The target is a YopX protein domain-containing protein from Eubacteriales Family XIII. Incertae Sedis, possibly just one domain of it: MAIKKISLKIKKHEEPDAIVGAWLTQKDLKEIEASVGEFIYASIGWSGSKSCRAKILGILPESEAGTVGLTEDRIYEGNFKEGETCRVWKHTIWF

The starting binder is an antibody Fv, with a heavy and a light variable domain: VH: EVQLQQSGAELVRAGSSVKMSCKASGYSFTFFYMNWVKQRPGQGLEWIGYIDALDDKTKYNEKFKGKTTLTVDKSSSTAYMQLRSLTSEDSAVYFCARLDQENSLFYFDYWGQGTTLTVSS VL: DIQMTQTTSSLSASLGDRVTISCRASQDISNYLNWYQQKPDGTVKLLIYYASNLHSGVPSRFSGSGSGTDYSLTISNLEQEDIATYFCQQIQSSPATFGGGTKLEIK

The two are predicted to dock like this:
Amino acid sequence: MAIKKISLKIKKHEEPDAIVGAWLTQKDLKEIEASVGEFIYASIGWSGSKSCRAKILGILPESEAGTVGLTEDRIYEGNFKEGETCRVWKHTIWF
Amino acid sequence: EVQLQQSGAELVRAGSSVKMSCKASGYSFTFFYMNWVKQRPGQGLEWIGYIDALDDKTKYNEKFKGKTTLTVDKSSSTAYMQLRSLTSEDSAVYFCARLDQENSLFYFDYWGQGTTLTVSS
Amino acid sequence: DIQMTQTTSSLSASLGDRVTISCRASQDISNYLNWYQQKPDGTVKLLIYYASNLHSGVPSRFSGSGSGTDYSLTISNLEQEDIATYFCQQIQSSPATFGGGTKLEIK
């Protein structure tokens, strides 16, 4: 089964005490077949130098379609800038 | 450029423990799993297990449970493997290898240079 | 555990030859089969993943094929730098397991 990936614009999401967090619209979650409580990958390029994993902590309003909210620690770890477009897909546990 | 640099060769006595390292650079360390592989002459390659660099979760080949402990230090982007209760059967070259799973296809895309372990009686 | 068998442990060939290295799994692994090259100095590199996908930077003279339980690595137009030992690996189920390796030498 092919993994579904989508392109989303990175937005810093501020949530008190949240870390390792991601927020997506319900539509985008459905597209990548993921749910709140699961992890996603976010990546730009092919070497892993601009990439992170984050836990889906909540749902964005549909007015935010086409974006992924990330906590600041994820933007830093991924070497991202707000406004960049990344590929996003569901994390699958190996074994 | 992605690089995995392993610690140097070890000569240790049977019954002791050893801890070897694998320092990663050129990529987001917590994005990937780190695997460890054993190679003995004439025995080929054996998968030991992995550690998820994000949350420290591990999975071991049952053959190596109790023998092996995998850890990471995120601040230094370094993975460690400890082997306990060493015997001559543990003499081997040990590799770290990065698991790439972007498409859920799972493969070891970059390997360290290997650490040679010699266990003396 | 899924056993991976490389029946040929050593293979001699001439420069420019086409060689095929076989790998058999003890059960269907649904193309979750990777190929690795280990040079004489011990360095290991990924060649092929998911039975037939060429990893970035690997020369196009390498190709992979097969399905089910039977898989092959083919090297066309053999070059001196292809002297190495080649390992298959199944990654479908835990534990991941490797074939015993096929050592390729130039005669």

The site spans a strand surface that includes target Y41, R53 and W89, the loop around target G48, the N-terminal stretch with I3 and K5, and a C-terminal tail ending in W94 and F95. Residues are numbered sequentially along each chain, not by an antibody scheme. All structures and binding outcomes here come from computation, and none has been measured. Each design is built on the best so far, the incumbent, and compared with it.

What does light I91V do, given that this CDR-L3 isoleucine rests against target W94 and F95? Computed binding goes up, and the design becomes the incumbent. Valine keeps the contact with W94 and gives up F95, so the contacts do not explain the gain. A slightly shorter branched side chain may simply fit more comfortably.

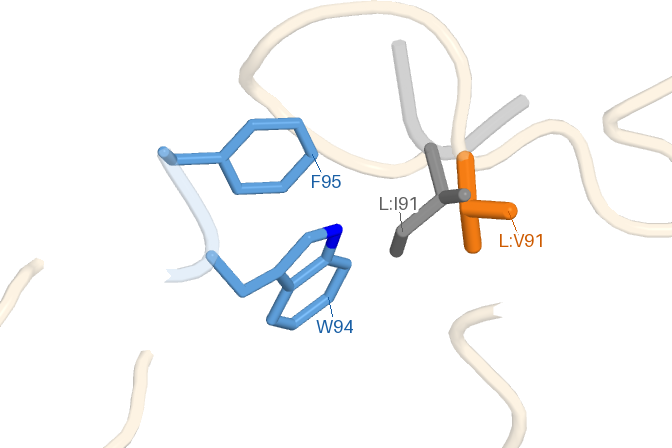
Light I91V beside target W94 and F95, with the old side chain gray, the new one orange and the target's residues blue. Throughout, dashed lines are the polar contacts of just the one model drawn; the description keeps to bonds found in a majority of the models.

How does heavy N103D + heavy S104L + light Q92K + light S94P fare? Heavy N103 hydrogen-bonds to target K5, and heavy S104 touches target I3. Light S94 lies against target F95, which light Q92 only grazes. Predicted affinity rises, and all four edits are carried forward. The aspartate forms a salt bridge with K5, and the leucine reaches target M1, I3 and T92. The light-chain contacts stay as they were, while heavy S28 loses a hydrogen bond to the target G48 backbone. Charge pairing and added hydrophobic contact are plausible causes, but no edit can be credited alone.

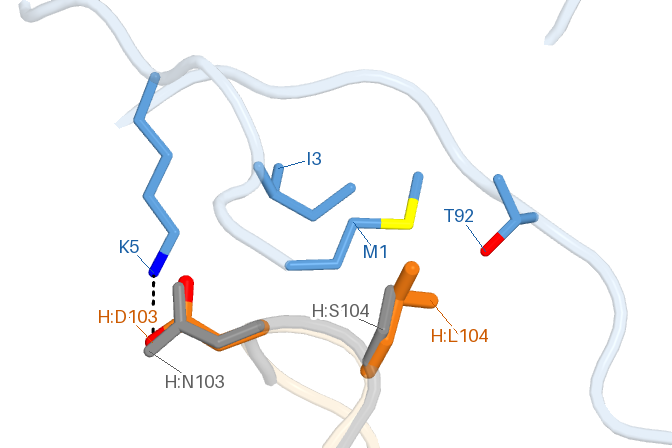
Heavy S104L and N103D with target M1, I3, K5 and T92.

What about heavy T30N + D52E? Heavy T30 hydrogen-bonds to target E77 and, through its backbone, to target R53, which also forms a salt bridge with heavy D52. Computed binding goes down sharply, and the antibody can no longer be placed reliably on the target. Glutamate keeps the charge but adds length, so this polar network may need precise spacing, though either edit could be responsible.

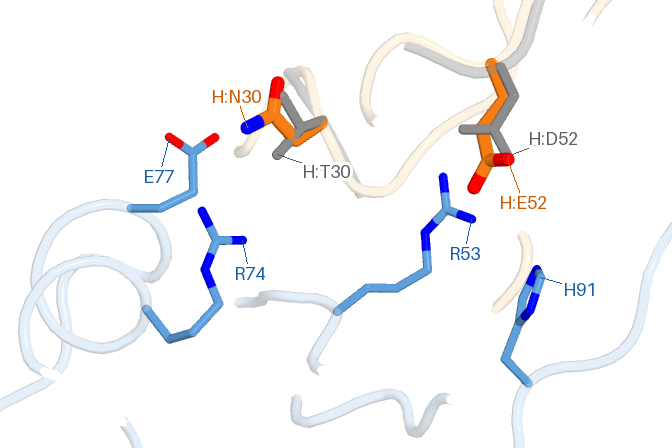
Heavy T30N and D52E, overlaid on the incumbent's pose, near target R53, R74, E77 and H91.

In CDR-H3, heavy Q101 hydrogen-bonds to target Y41 and the backbone of target T92, so what follows from heavy Q101L? Predicted affinity falls. Leucine only brushes those residues. It is similar in size but has no amide, which suggests that the hydrogen bonds are what this position contributes.

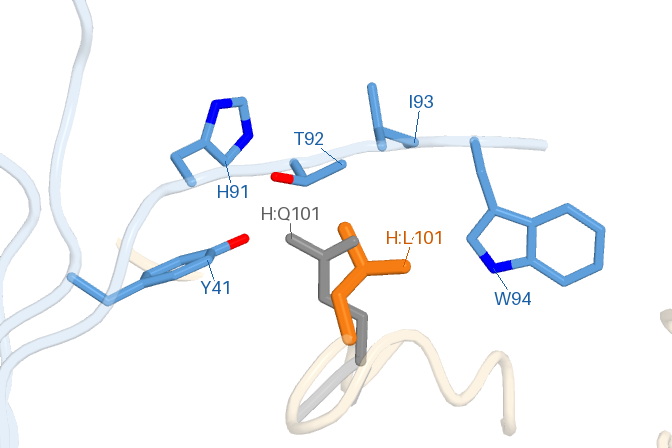
Heavy Q101L among target Y41, H91, T92, I93 and W94.

What happens with heavy L104H, where the leucine lies against target M1, I3 and T92? Computed binding goes down. Histidine keeps I3 and T92 and adds a hydrogen bond to T92, but loses M1. Heavy S28 also regains its bond to the target G48 backbone. Since the extra hydrogen bonds do not make up for the change, this patch seems to prefer a nonpolar partner.

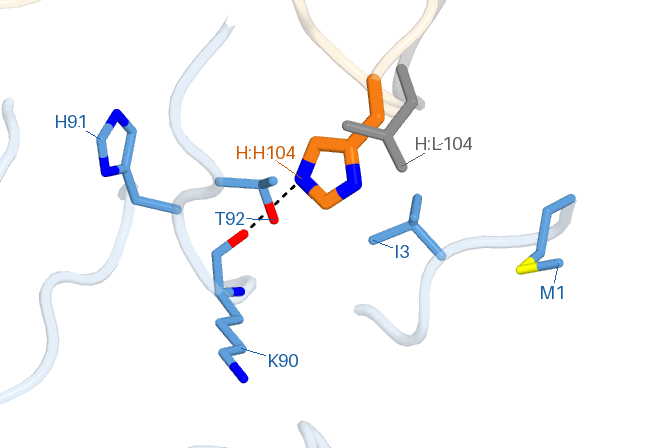
Heavy L104H near target M1, I3, H91 and T92.

Where does heavy Y33P + heavy K57L + heavy D103N + light V91G lead? Heavy Y33 hydrogen-bonds to target H91 and touches target W94, as does light V91 in the case of W94. Heavy D103 pairs with target K5, and heavy K57 has no lasting partner. Predicted affinity falls steeply, with no trustworthy structure of the complex. The edits remove side chains beside W94, cancel a charge and put proline at the edge of CDR-H1. Any of these could contribute.

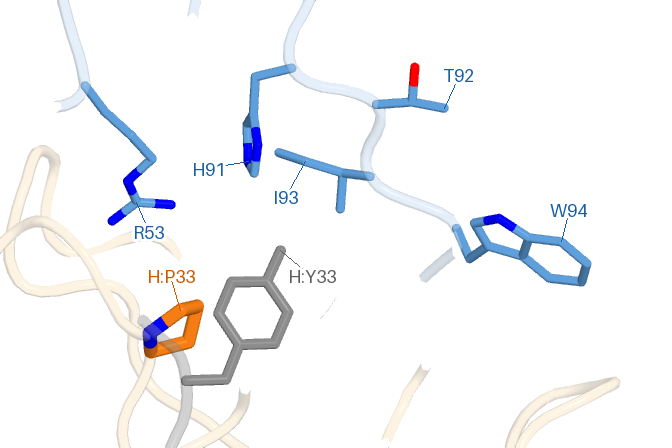
Heavy Y33P with target R53, H91, T92, I93 and W94.

How does the interface respond to heavy L104D + F106Y, when the leucine covers target M1, I3 and T92 and the phenylalanine meets target W94? Computed binding goes down. Aspartate retains only I3, tyrosine stays against W94, and heavy K59 comes into contact with target F95. A charge on a largely nonpolar patch is the likelier cost, in line with the histidine result, although the tyrosine's effect cannot be separated.

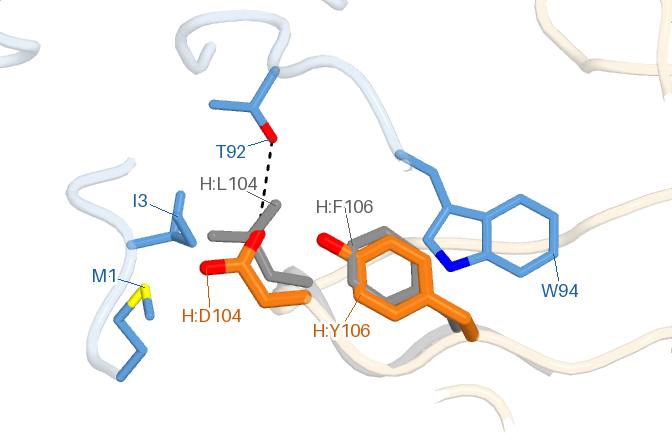
Heavy L104D and F106Y beside target M1, I3, T92 and W94.

What comes of heavy F31Y + Y33I + L99F + L104R? Heavy F31 nestles among target Y41, S43, S51, C52 and W89, with a backbone hydrogen bond to target R53. Heavy Y33 bonds to target H91 and, like heavy L99, touches target W94, while heavy L104 covers the target I3 patch. There is a large fall in predicted affinity. The new tyrosine loses S43 and W89, the isoleucine merely skims R53, and the phenylalanine finds no stable partner. Arginine keeps I3 and T92, hydrogen-bonding to the latter. Heavy W47 also leaves W94, and heavy Y27 and R98 lose their contacts with target G48 and S47. The uncovering of W94 probably matters, but the losses are too widespread to assign.

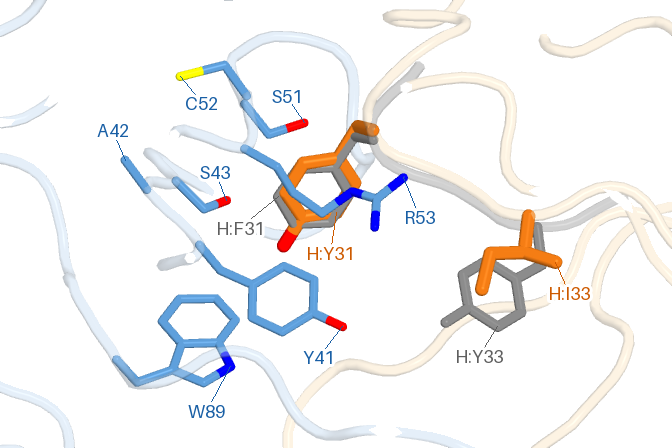
Heavy F31Y and Y33I with target Y41, S43, S51, C52, R53 and W89.

And heavy S28I + Y50F + D52V + F106W? Heavy S28 hydrogen-bonds to the backbone of target G48 and S51, and heavy D52 pairs with target R53. Heavy Y50 and F106 both touch target W94, and the tyrosine also bonds to its backbone. Computed binding drops a long way, leaving no dependable binding geometry. Two hydroxyls and a carboxylate disappear together, which would plausibly strand polar groups on the target, and the larger tryptophan may add crowding.

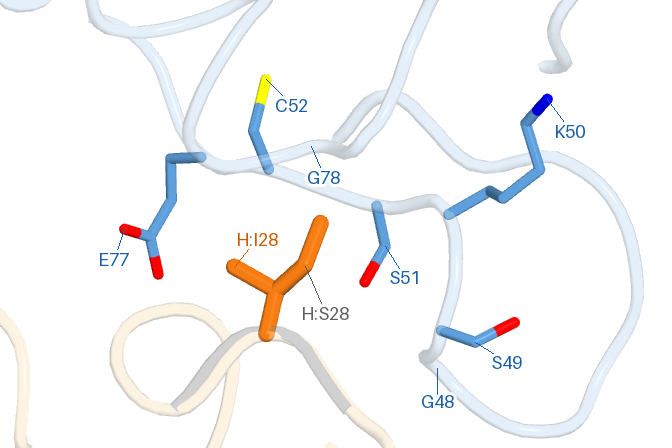
Heavy S28I, overlaid on the incumbent's pose, near target G48, S49, S51 and E77.

Neither heavy A53 nor heavy D56 in CDR-H2 holds a consistent contact with the target, so what does heavy A53P + D56G do? Predicted affinity rises, and this design takes over as the incumbent. Proline just grazes target R53 and glycine touches nothing, so direct contacts explain little. Proline restricts the backbone and glycine accommodates tight turns. Together they may settle the loop that presents heavy D52 and L54 to R53.

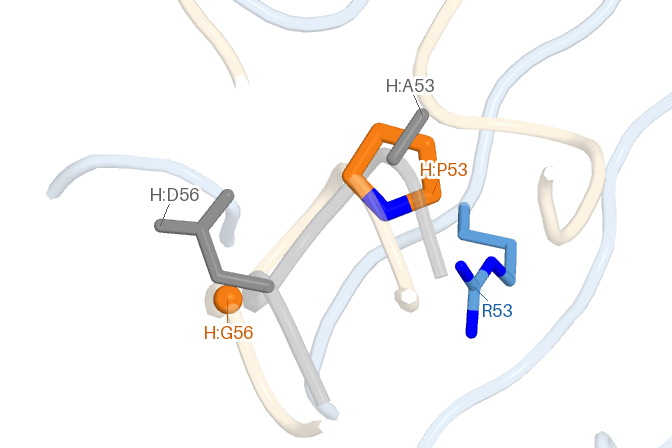
Heavy A53P and D56G with target R53.

What is the effect of heavy F29R + Y50H? Heavy F29 makes only glancing contact with target E77, while heavy Y50 leans on target W94 and hydrogen-bonds to its backbone. Computed binding goes down heavily, and the placement of the antibody becomes uncertain. A phenylalanine here usually points inward to support CDR-H1, where arginine would fit poorly, and histidine may be too short to replace tyrosine's hydrogen bond. Either could account for the loss.

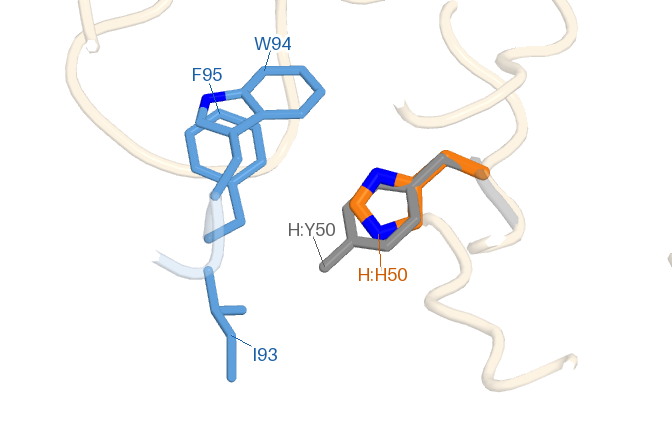
Heavy Y50H, overlaid on the incumbent's pose, beside target I93, W94 and F95.

What about heavy F29T + F31W, where F29 again skims target E77 and F31 sits among target Y41, S43, S51, C52 and W89? Predicted affinity falls a great deal. Threonine still skims E77, and tryptophan keeps those neighbours except S43 while bonding through its backbone to target R53. New contacts with E77 and target H91 appear elsewhere, but heavy Y27, S28 and F32 all lose touch with target G48. This suggests that CDR-H1 has shifted, through weaker internal support, the bulkier ring or both.

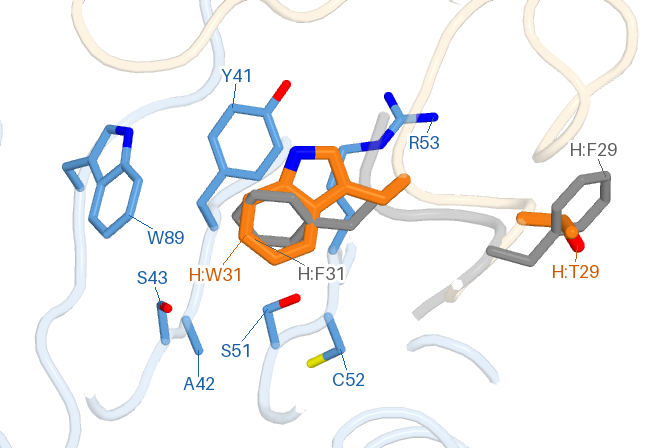
Heavy F31W and F29T with target Y41, S43, S51, C52, R53 and W89.

How does heavy L105N play out, at a CDR-H3 position with no regular target partner? Computed binding is essentially unchanged, and the incumbent stays. Asparagine finds no partner either, so this side chain appears to matter little to the interface.

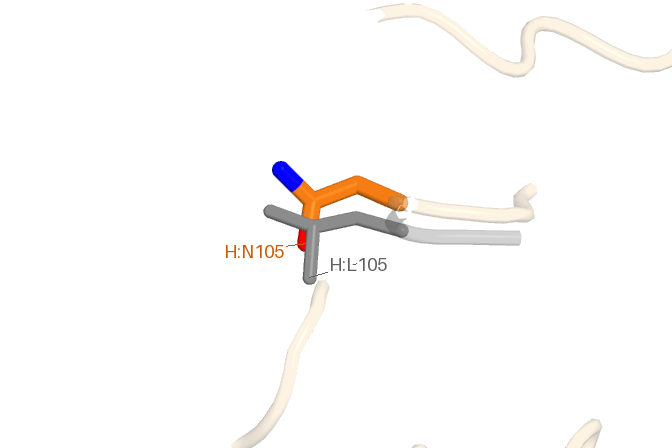
Heavy L105N, with no target residue near enough to be drawn.

What results from heavy K57V + heavy L104R + light H55Y + light P94S? Heavy L104 now lies against target I3 and T92, and light P94 against target F95, while the other two make no sustained contact. Predicted affinity falls. The new residues show the same contacts as the old, but heavy Y33 slips away from target W94. Arginine beside I3 fits the pattern of polar replacements for this leucine faring worse, and serine gives up proline's rigidity, but the cause is not isolated.

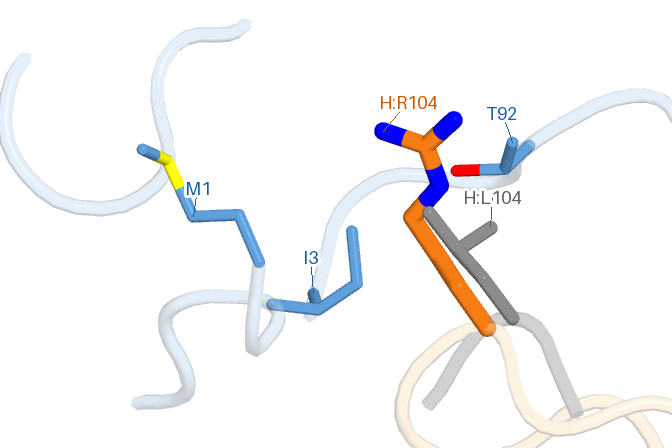
Heavy L104R near target M1, I3 and T92.

What does heavy S28T + Y50M bring? Heavy S28 sits against target S51 and hydrogen-bonds to target E77 and the backbone of target G48 and S51. Heavy Y50 supplies its ring and hydroxyl to target W94. Computed binding goes far down, and no credible complex emerges. Methionine offers neither ring nor hydroxyl, and threonine's extra methyl may crowd a tight spot. Every design replacing heavy Y50 has lost heavily, though always with other edits present.

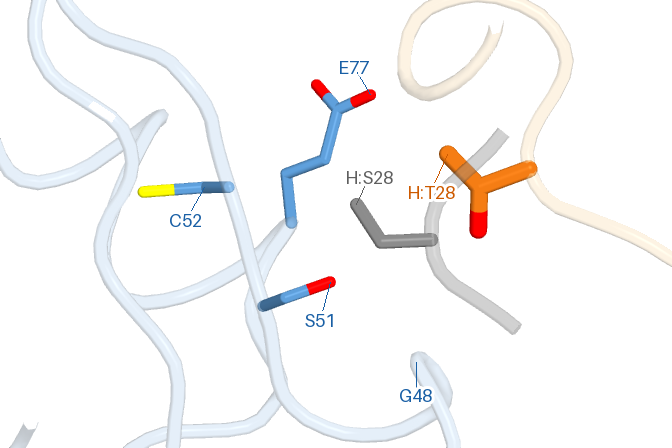
Heavy S28T with target G48, S51, C52 and E77.

What happens with heavy Y33S + light A96P? The tyrosine bonds to target H91 and touches target W94, and the alanine meets target W94 and F95. Predicted affinity falls. Proline keeps both contacts, whereas serine no longer holds on to the target. The missing tyrosine is therefore the likelier cause, though proline could also strain CDR-L3.

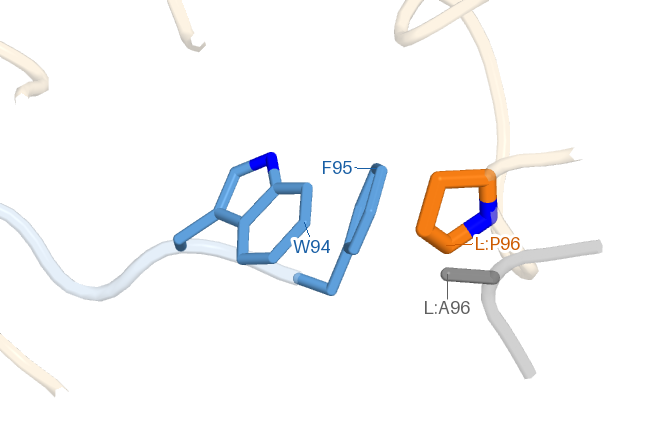
Light A96P beside target W94 and F95.

The best design overall carries heavy A53P + D56G + N103D + S104L and light I91V + Q92K + S94P. Its predicted affinity is far above that of the starting antibody, and its modelled interface is of moderate confidence.

Its sequence is: VH: EVQLQQSGAELVRAGSSVKMSCKASGYSFTFFYMNWVKQRPGQGLEWIGYIDPLDGKTKYNEKFKGKTTLTVDKSSSTAYMQLRSLTSEDSAVYFCARLDQEDLLFYFDYWGQGTTLTVSS VL: DIQMTQTTSSLSASLGDRVTISCRASQDISNYLNWYQQKPDGTVKLLIYYASNLHSGVPSRFSGSGSGTDYSLTISNLEQEDIATYFCQQVKSPPATFGGGTKLEIK

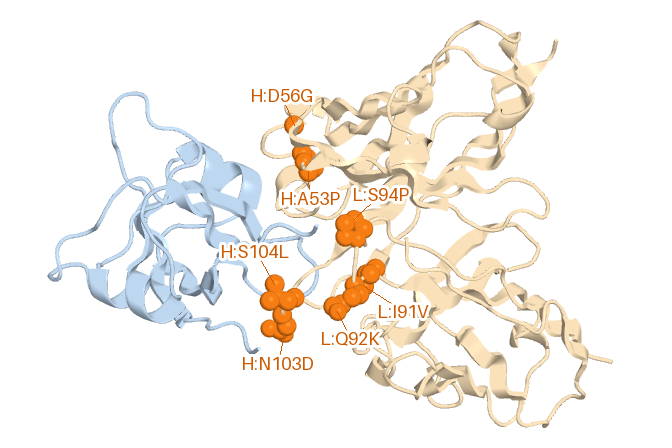
The whole final complex, with the target pale blue, the binder pale orange and the side chains that differ from the start as orange spheres.

What, then, does this target want from a binder? The predictions favor an aromatic and hydrophobic enclosure for target W94 and F95, built from heavy Y33, W47, Y50, L99, F106 and F108 with compact side chains at light 91, 94 and 96. Tyrosine suits heavy 33 and 50 because it supplies a hydrogen bond as well as a ring. On the strand surface they favor phenylalanine at heavy 31 and a hydrogen-bonding glutamine at heavy 101, with small polar heavy S28 and T30 facing the target G48 loop and E77.

The target's basic residues are matched by acids: heavy D52 for R53, heavy E102 for K5 and R87, and heavy D103 for K5. The target I3 patch is best served by leucine at heavy 104. Proline at heavy 53 with glycine at heavy 56 is also favored, probably for loop shape.

The predictions argue against polar or charged side chains at heavy 104 and against leucine at heavy 101. They also discourage enlarging heavy F31, replacing heavy F29, Y33 or Y50, and disturbing heavy S28, T30 or D52, although those warnings rest on designs with several edits at once.